The target is an archaeal ribosomal protein eL8/eL30/eS12/Gadd45 domain-containing protein.

Target sequence: MAKKKDVGEELKVLRQKVQDGKAIVGKERVLKQLKSGTLSKVFLSSNCPEKVKEDIQYYAQLAKIPVIELEQNNVELGLFCKKNYFISVVGSIGE

Starting nanobody, numbered sequentially along the chain: QVQLQESGGGLVQAGGSLRLSCAVSGSISGSAIFDWYRQAPGKQRELVASLIFGSITDYADSVKGRFTITRDNAKNTVYLQMNSLKPEDTAVYYCHASGLTAGAPPELLEYWGQGTQVTVSS

Folding the sequences together gives this model.
Amino acid sequence: MAKKKDVGEELKVLRQKVQDGKAIVGKERVLKQLKSGTLSKVFLSSNCPEKVKEDIQYYAQLAKIPVIELEQNNVELGLFCKKNYFISVVGSIGE
Amino acid sequence: QVQLQESGGGLVQAGGSLRLSCAVSGSISGSAIFDWYRQAPGKQRELVASLIFGSITDYADSVKGRFTITRDNAKNTVYLQMNSLKPEDTAVYYCHASGLTAGAPPELLEYWGQGTQVTVSS
Repeated sequence: MAKKKDVGEELKVLRQKVQDGKAIVGKERVLKQLKSGTLSKVFLSSNCPEKVKEDIQYYAQLAKIPVIELEQNNVELGLFCKKNYFISVVGSIGE
Repeated sequence: QVQLQESGGGLVQAGGSLRLSCAVSGSISGSAIFDWYRQAPGKQRELVASLIFGSITDYADSVKGRFTITRDNAKNTVYLQMNSLKPEDTAVYYCHASGLTAGAPPELLEYWGQGTQVTVSS
């Protein structure tokens, strides 16, 4: 698990990805992209359901994609992604 | 209903300091993102500083090391401390706040202040 400082820096990078339209939001879309796409990282909310977390971690391990567990809950992550719904899983595309 | 009111702008000599305040009336549900933007005459509005979820700060490269965003939760006020001011910092500064309600369905809320003028003379 990354240190708080490291997680904060990752969140800043994710914010830039959201602004650039390079964030994939939602469990189903992220799982699909893990199986066939070019995700660079996956982010989980602090209250991500355990079943969802286990599924994401499994496929991320196979794809060799790091999984960052945030301190923010699904409400905060939804806001962070500028969505009007709660988000437990976000993937970032590319470099 | 949430309203944002900026204050603390004014005329200052280059090298000087100002502290802008953004008073928040009302409550944004849950954690919020607070931003300061600025717009100089004839230029597009640009993001200057962000306070994300009360703890994570980010700054435009042009102001890093000179500007600091903070929040006083007791006063429900967000501040922008501006040090080592330069003429190119002259602009109208806007406070922006966003939040997501925890209701069903959730609602994305965004609020803008009316701006405060900062003028930095050489």

All structures and effects on binding described here are computed from a model of the interface, and none has been measured.

Q: What happens with Leu108→Ile in the nanobody's CDR3?

A: Predicted binding is reduced, so the starting sequence remains the working design. Leu108 rests against the target's Lys82 and Asn84, in a loop. Isoleucine is the same size but branches closer to the backbone. The variant cannot be placed reliably on the target, leaving no new contacts to explain the result.

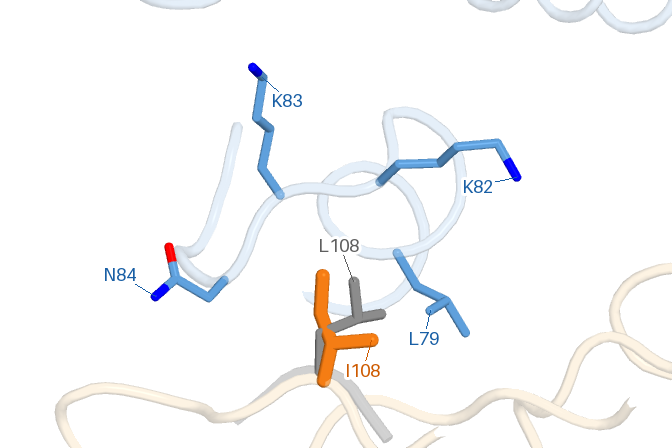
Leu108→Ile beside target Leu79, Lys82, Lys83 and Asn84, with the old side chain in gray, the new one in orange and the target's residues in blue. Throughout, dashed lines are the polar contacts of just the one model drawn; a bond that most other predictions lack is treated as absent in the text.

Q: How does the nanobody respond to Asp58→Gln in CDR2 together with Ser98→Tyr in CDR3?

A: The pair is expected to hurt and is dropped. Asp58 lies against the target's Lys12, while Ser98 only grazes target Leu79. Glutamine removes a negative charge beside a lysine, and tyrosine needs far more room than serine. Either could be responsible, and the modelled complex is too uncertain to say more.

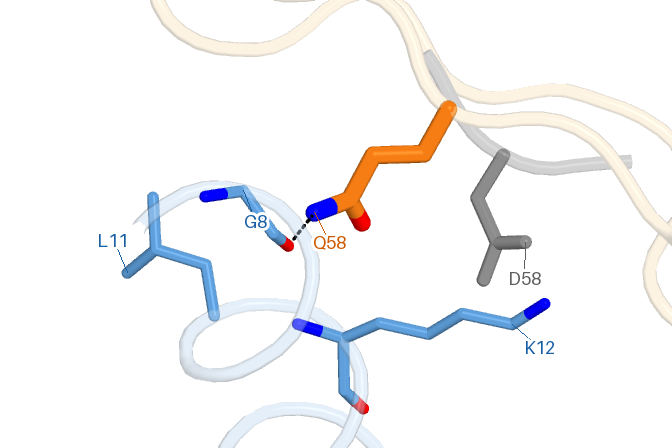
Asp58→Gln, shown with target Gly8, Leu11 and Lys12.

Q: What does Leu100→Met do in CDR3?

A: Predicted binding is essentially unchanged, and leucine stays. Leu100 sits against the target's Val75, Gly78 and Leu79, on a helix, and Asn84 in the following loop. Methionine keeps these partners and also reaches target Phe86. Elsewhere, the binder's Ile33 gains target Phe80 and its Pro106 loses target Asn84. This largely nonpolar patch seems to accept either side chain.

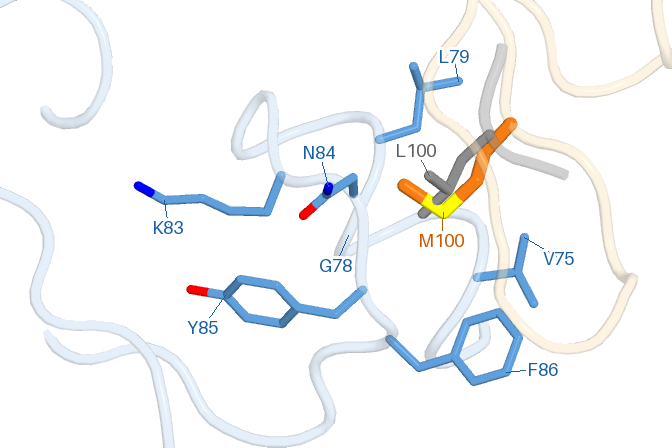
Leu100→Met among target Val75, Gly78, Leu79, Lys83, Asn84, Tyr85 and Phe86.

Q: What follows from Phe53→Val in CDR2?

A: Computed binding goes down sharply, and the working design keeps Phe53. Its ring covers the target's Gln72, Glu76, Leu79 and Phe80. With valine, no dependable bound arrangement emerges. Valine is hydrophobic too, but probably cannot span the surface that a broad, flat ring does.

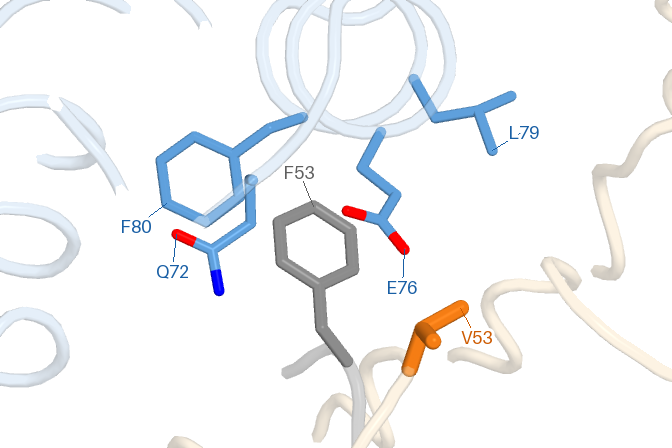
Phe53→Val next to target Gln72, Glu76, Leu79 and Phe80.

Q: And Ile52→Phe, one position earlier?

A: Predicted binding is improved, and this variant becomes the working design. Like isoleucine, Phe52 contacts the target's Arg15 and Phe80, and the neighboring binder residue Phe53 now reaches target Leu11. An aromatic ring can pair well with both an arginine and another ring, which may account for the gain. It comes despite the loss of hydrogen bonds from binder Ser31 to target Glu76 and from binder Ser50 to target Arg15.

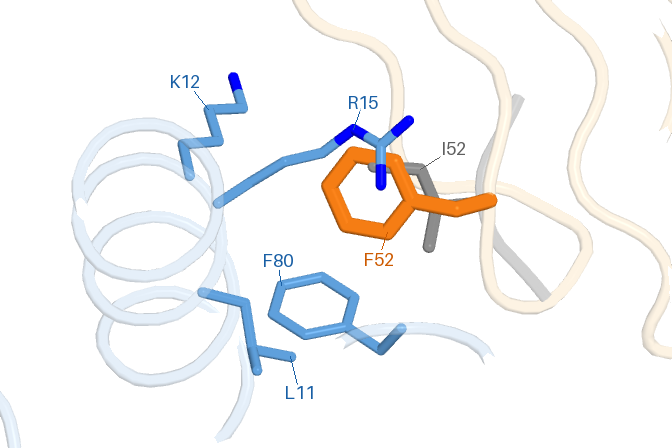
Ile52→Phe with target Leu11, Lys12, Arg15 and Phe80.

Q: What is the effect of combining Ser31→Trp in CDR1 with Pro106→Ala in CDR3?

A: Predicted binding is greatly reduced, and neither substitution is kept. Ser31 sits against the target's Glu76, and Pro106 against its Asn84, Tyr85 and Phe86. Tryptophan might crowd the first site, while alanine gives up proline's contact surface and rigidity at the second. The variant has no trustworthy placement, and the two effects cannot be separated.

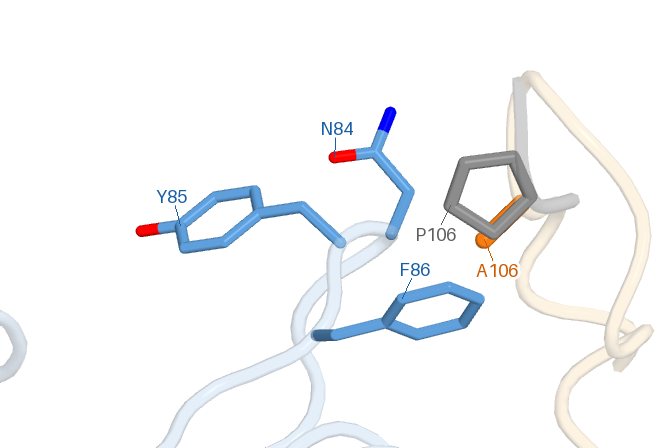
Pro106→Ala alongside target Asn84, Tyr85 and Phe86.

Q: How does Phe53→Ile fare?

A: It is expected to hurt badly, so phenylalanine stays. In the working design, the ring touches the target's Leu11, Gln72, Glu76 and Phe80, bridging two helices. Isoleucine is larger than valine, yet it too leaves the complex poorly defined. Hydrophobicity alone appears insufficient here without the ring's reach and shape.

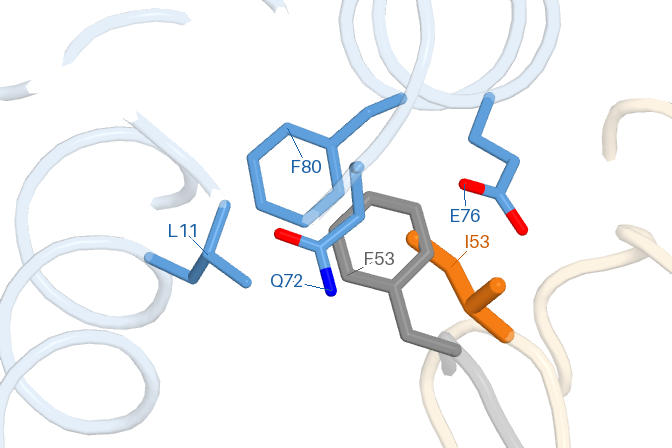
Phe53→Ile near target Leu11, Gln72, Glu76 and Phe80.

Q: What about Ile33→Pro in CDR1 plus Pro106→Tyr in CDR3?

A: Computed binding goes down, and the pair is set aside. Pro33 keeps isoleucine's contact with target Leu79 and adds Arg15, and the binder's Ile56 picks up target Leu11. However, Tyr106 retains only target Phe86, giving up Asn84 and Tyr85, and the binder's Leu100 comes away from target Val75, Gly78 and Leu79. That loosening of CDR3 plausibly outweighs the gains, though either substitution could have caused it.

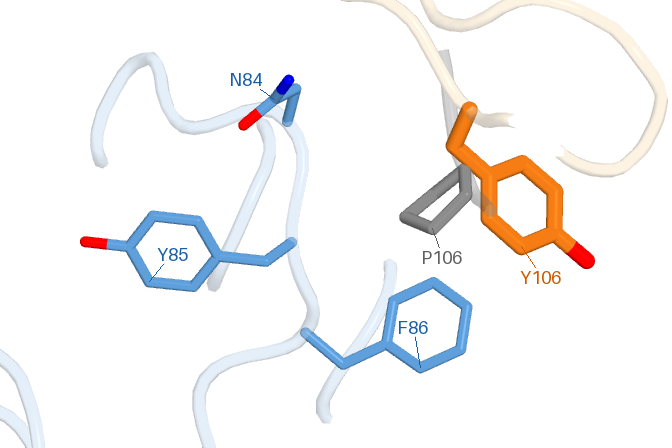
Pro106→Tyr with target Asn84, Tyr85 and Phe86.

Q: What happens when Phe52→Ile is paired with Gly99→Thr in CDR3?

A: Predicted binding stays about level, and the working design keeps Phe52 and Gly99. Ile52 still meets the target's Arg15 and Phe80, the hydrogen bonds from binder Ser31 and Ser50 return, and binder Phe53 loses target Leu11. Thr99, like glycine, only skims target Leu79. Threonine may offset the loss of the ring, or phenylalanine's advantage may be modest.

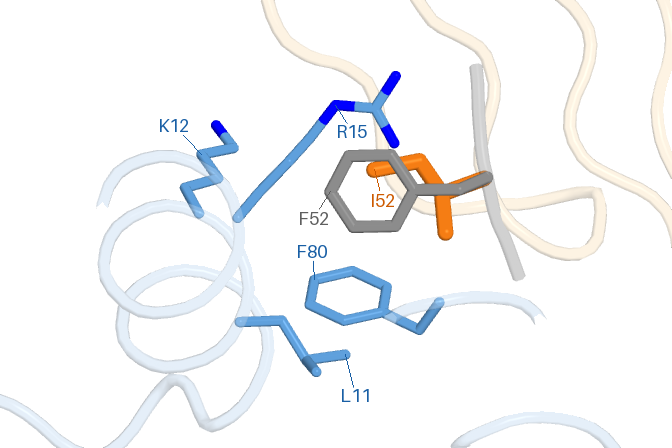
Phe52→Ile beside target Leu11, Lys12, Arg15 and Phe80.

Q: What does Ile56→Leu do in CDR2?

A: Computed binding falls steeply, and the substitution is discarded. Ile56 leans on the target's Lys12, whereas leucine meets Leu11 on the same helix instead. The two side chains differ only in where they branch, so shape probably matters here, perhaps for fitting along the lysine's hydrocarbon stem. Still, this small exchange of contacts hardly explains so large an effect.

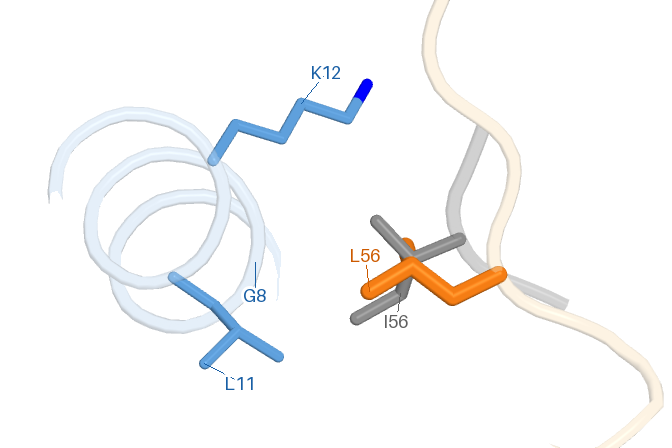
Ile56→Leu, shown with target Gly8, Leu11 and Lys12.

Q: How about Ser50→Ala, also in CDR2?

A: Predicted binding is strongly reduced, so serine remains. Both residues make only glancing contact with the target's Arg15, but with alanine the nanobody shifts on the target. Binder Ile33 moves from target Leu79 to Phe80, and binder Leu100 loses target Val75 and Gly78, while a salt bridge forms between binder Glu110 and target Lys82. Ser50's hydrogen bond to Arg15 is already absent in the working design, so its hydroxyl may matter indirectly, by holding nearby side chains in position.

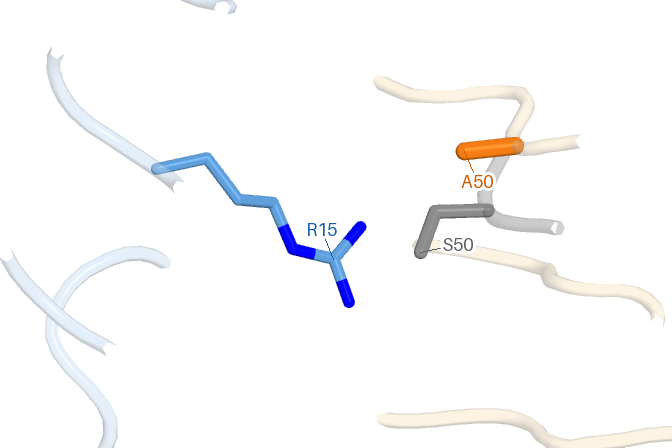
Ser50→Ala next to target Arg15.

Q: What comes of Leu100→Ile?

A: This substitution is expected to hurt and is not adopted. In the working design, Leu100 touches the target's Val75, Gly78, Leu79, Asn84 and Phe86. Isoleucine holds on to just Leu79 and Asn84. Since methionine is tolerated, the site seems to need a side chain that extends outward without branching next to the backbone.

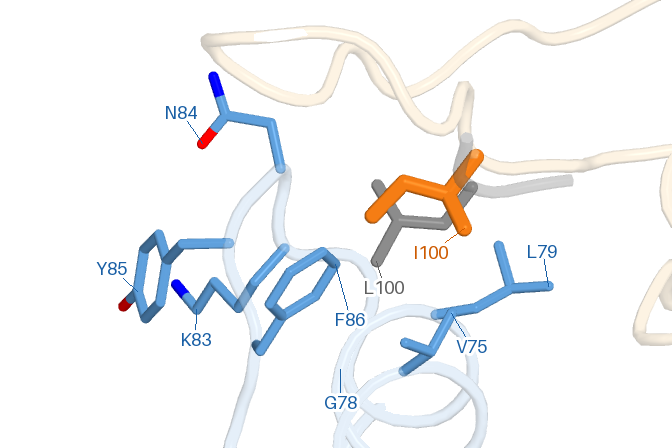
Leu100→Ile among target Val75, Gly78, Leu79, Lys83, Asn84, Tyr85 and Phe86.

Q: How do Gly99→Glu and Ala102→Val behave together in CDR3?

A: Computed binding goes up, and both enter the working design. Ala102 only brushes the target's Phe86, whereas Val102 settles against its Val75, extending the hydrophobic contact beside binder Leu100. Glu99 has as little contact with target Leu79 as glycine does. Valine offers the more visible explanation, but replacing a flexible glycine could also steady the loop, and neither substitution is tested alone.

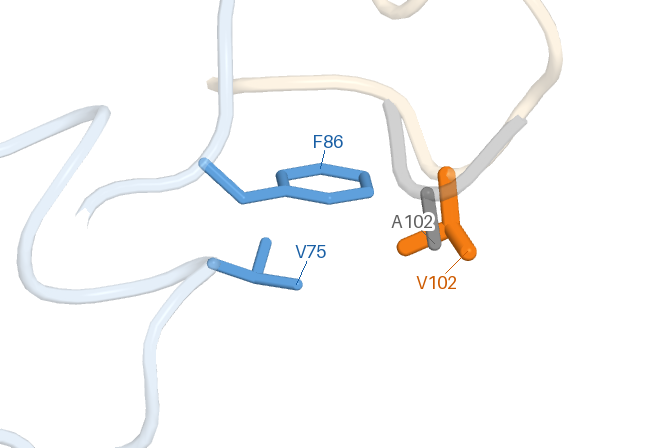
Ala102→Val with target Val75 and Phe86.

Q: What does Leu108→Ile do in this version of CDR3?

A: Predicted binding is about the same, and Leu108 is retained. Isoleucine keeps the target's Lys82 and Asn84 and adds Lys83, while binder Val102 gains target Phe86 and binder Pro106 gains target Tyr85. The extra contacts bring no clear computed benefit. The same substitution reduces predicted binding in the starting sequence, so its effect appears to depend on the rest of the nanobody.

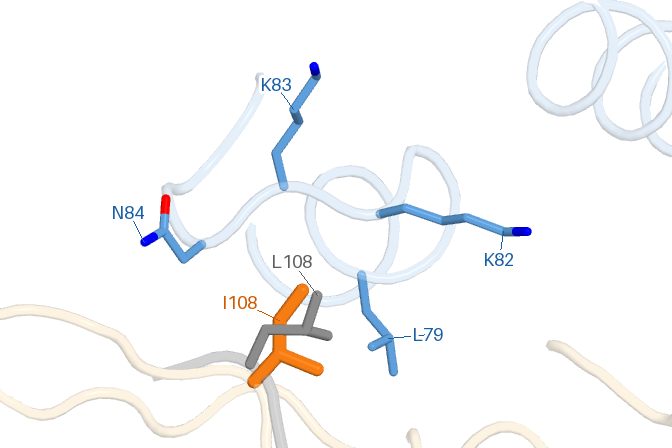
Leu108→Ile beside target Leu79, Lys82, Lys83 and Asn84.

Q: What is the result of Gly103→Ser in CDR3?

A: It is expected to help, and Ser103 joins the working design. Gly103 lies at the fringe of the target's Phe86, serine makes no consistent contact with the target, and binder Pro106 loses target Asn84. The contacts do not explain the gain. One possibility is that serine, with less backbone freedom than glycine, favors the loop's bound shape.

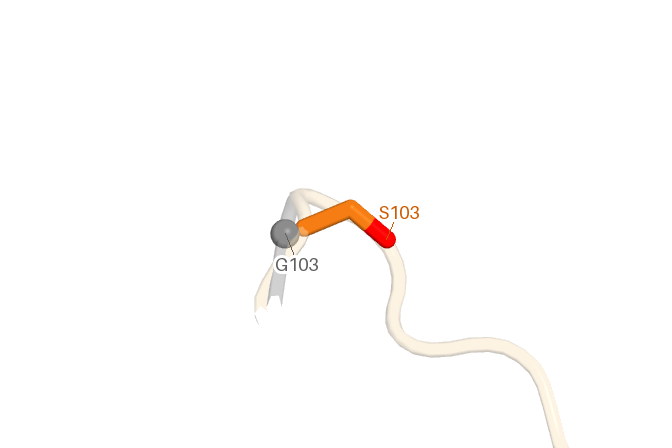
Gly103→Ser, with no target residue near enough to be drawn.

Q: What happens with Phe53→His?

A: Predicted binding is reduced by a wide margin, and Phe53 stays. Histidine remains against the target's Gln72 and Glu76 and forms a hydrogen bond to Glu76, but loses Leu11 and Phe80. Binder Ile33 picks up target Phe80, evidently without making up the difference. Together with the valine and isoleucine variants, this suggests that position 53 needs a ring that is both large and nonpolar.

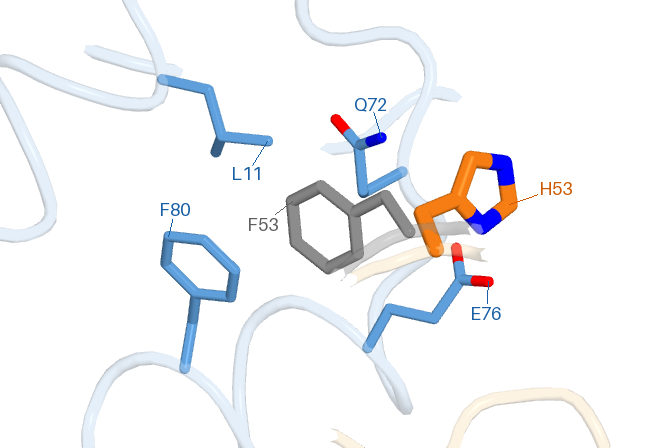
Phe53→His near target Leu11, Gln72, Glu76 and Phe80.

The best design overall carries Ile52→Phe, Gly99→Glu, Ala102→Val and Gly103→Ser. Its predicted binding is much better than that of the starting nanobody, and its interface is modelled with confidence.

Final sequence: QVQLQESGGGLVQAGGSLRLSCAVSGSISGSAIFDWYRQAPGKQRELVASLFFGSITDYADSVKGRFTITRDNAKNTVYLQMNSLKPEDTAVYYCHASELTVSAPPELLEYWGQGTQVTVSS

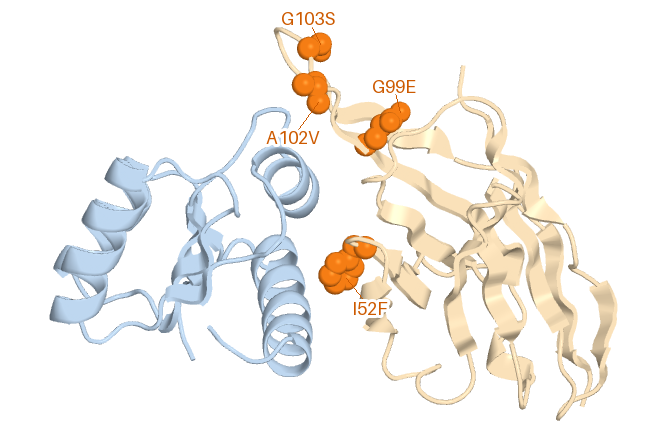
The whole final complex, with the target in pale blue, the binder in pale orange and the side chains that differ from the start as orange spheres.

Against this target, the predictions favor a binder that covers two helices and the adjoining loop, mostly with well-fitted nonpolar side chains. In CDR2, Phe53 spans the target's Leu11, Gln72, Glu76 and Phe80, and smaller aliphatic or polar replacements are best avoided. Phenylalanine is also favored, less decisively, at binder position 52, against target Leu11, Arg15 and Phe80. Binder Ile56 and Asp58 meet target Lys12. In CDR1, Asp35 keeps an untested salt bridge with target Arg15, Ile33 lies against target Arg15 and Leu79, and Ser31 touches target Glu76.

In CDR3, the predictions favor leucine at position 100, with methionine tolerated, to fill the patch formed by target Val75, Gly78, Leu79, Asn84 and Phe86. Binder Val102, Pro106 and Leu108 extend the contact over target Val75, Phe86, Lys82 and Asn84. Ser103 is preferred to glycine, while Glu99 and Val102 are supported only as a pair. Both variants that replace Pro106 lose predicted binding, although each carries a second substitution. Even conservative changes call for caution: Ile56→Leu, Leu100→Ile and Ser50→Ala are all expected to hurt, and a new hydrogen bond or salt bridge does not rescue the variants that lose nonpolar contacts at position 53 or 100.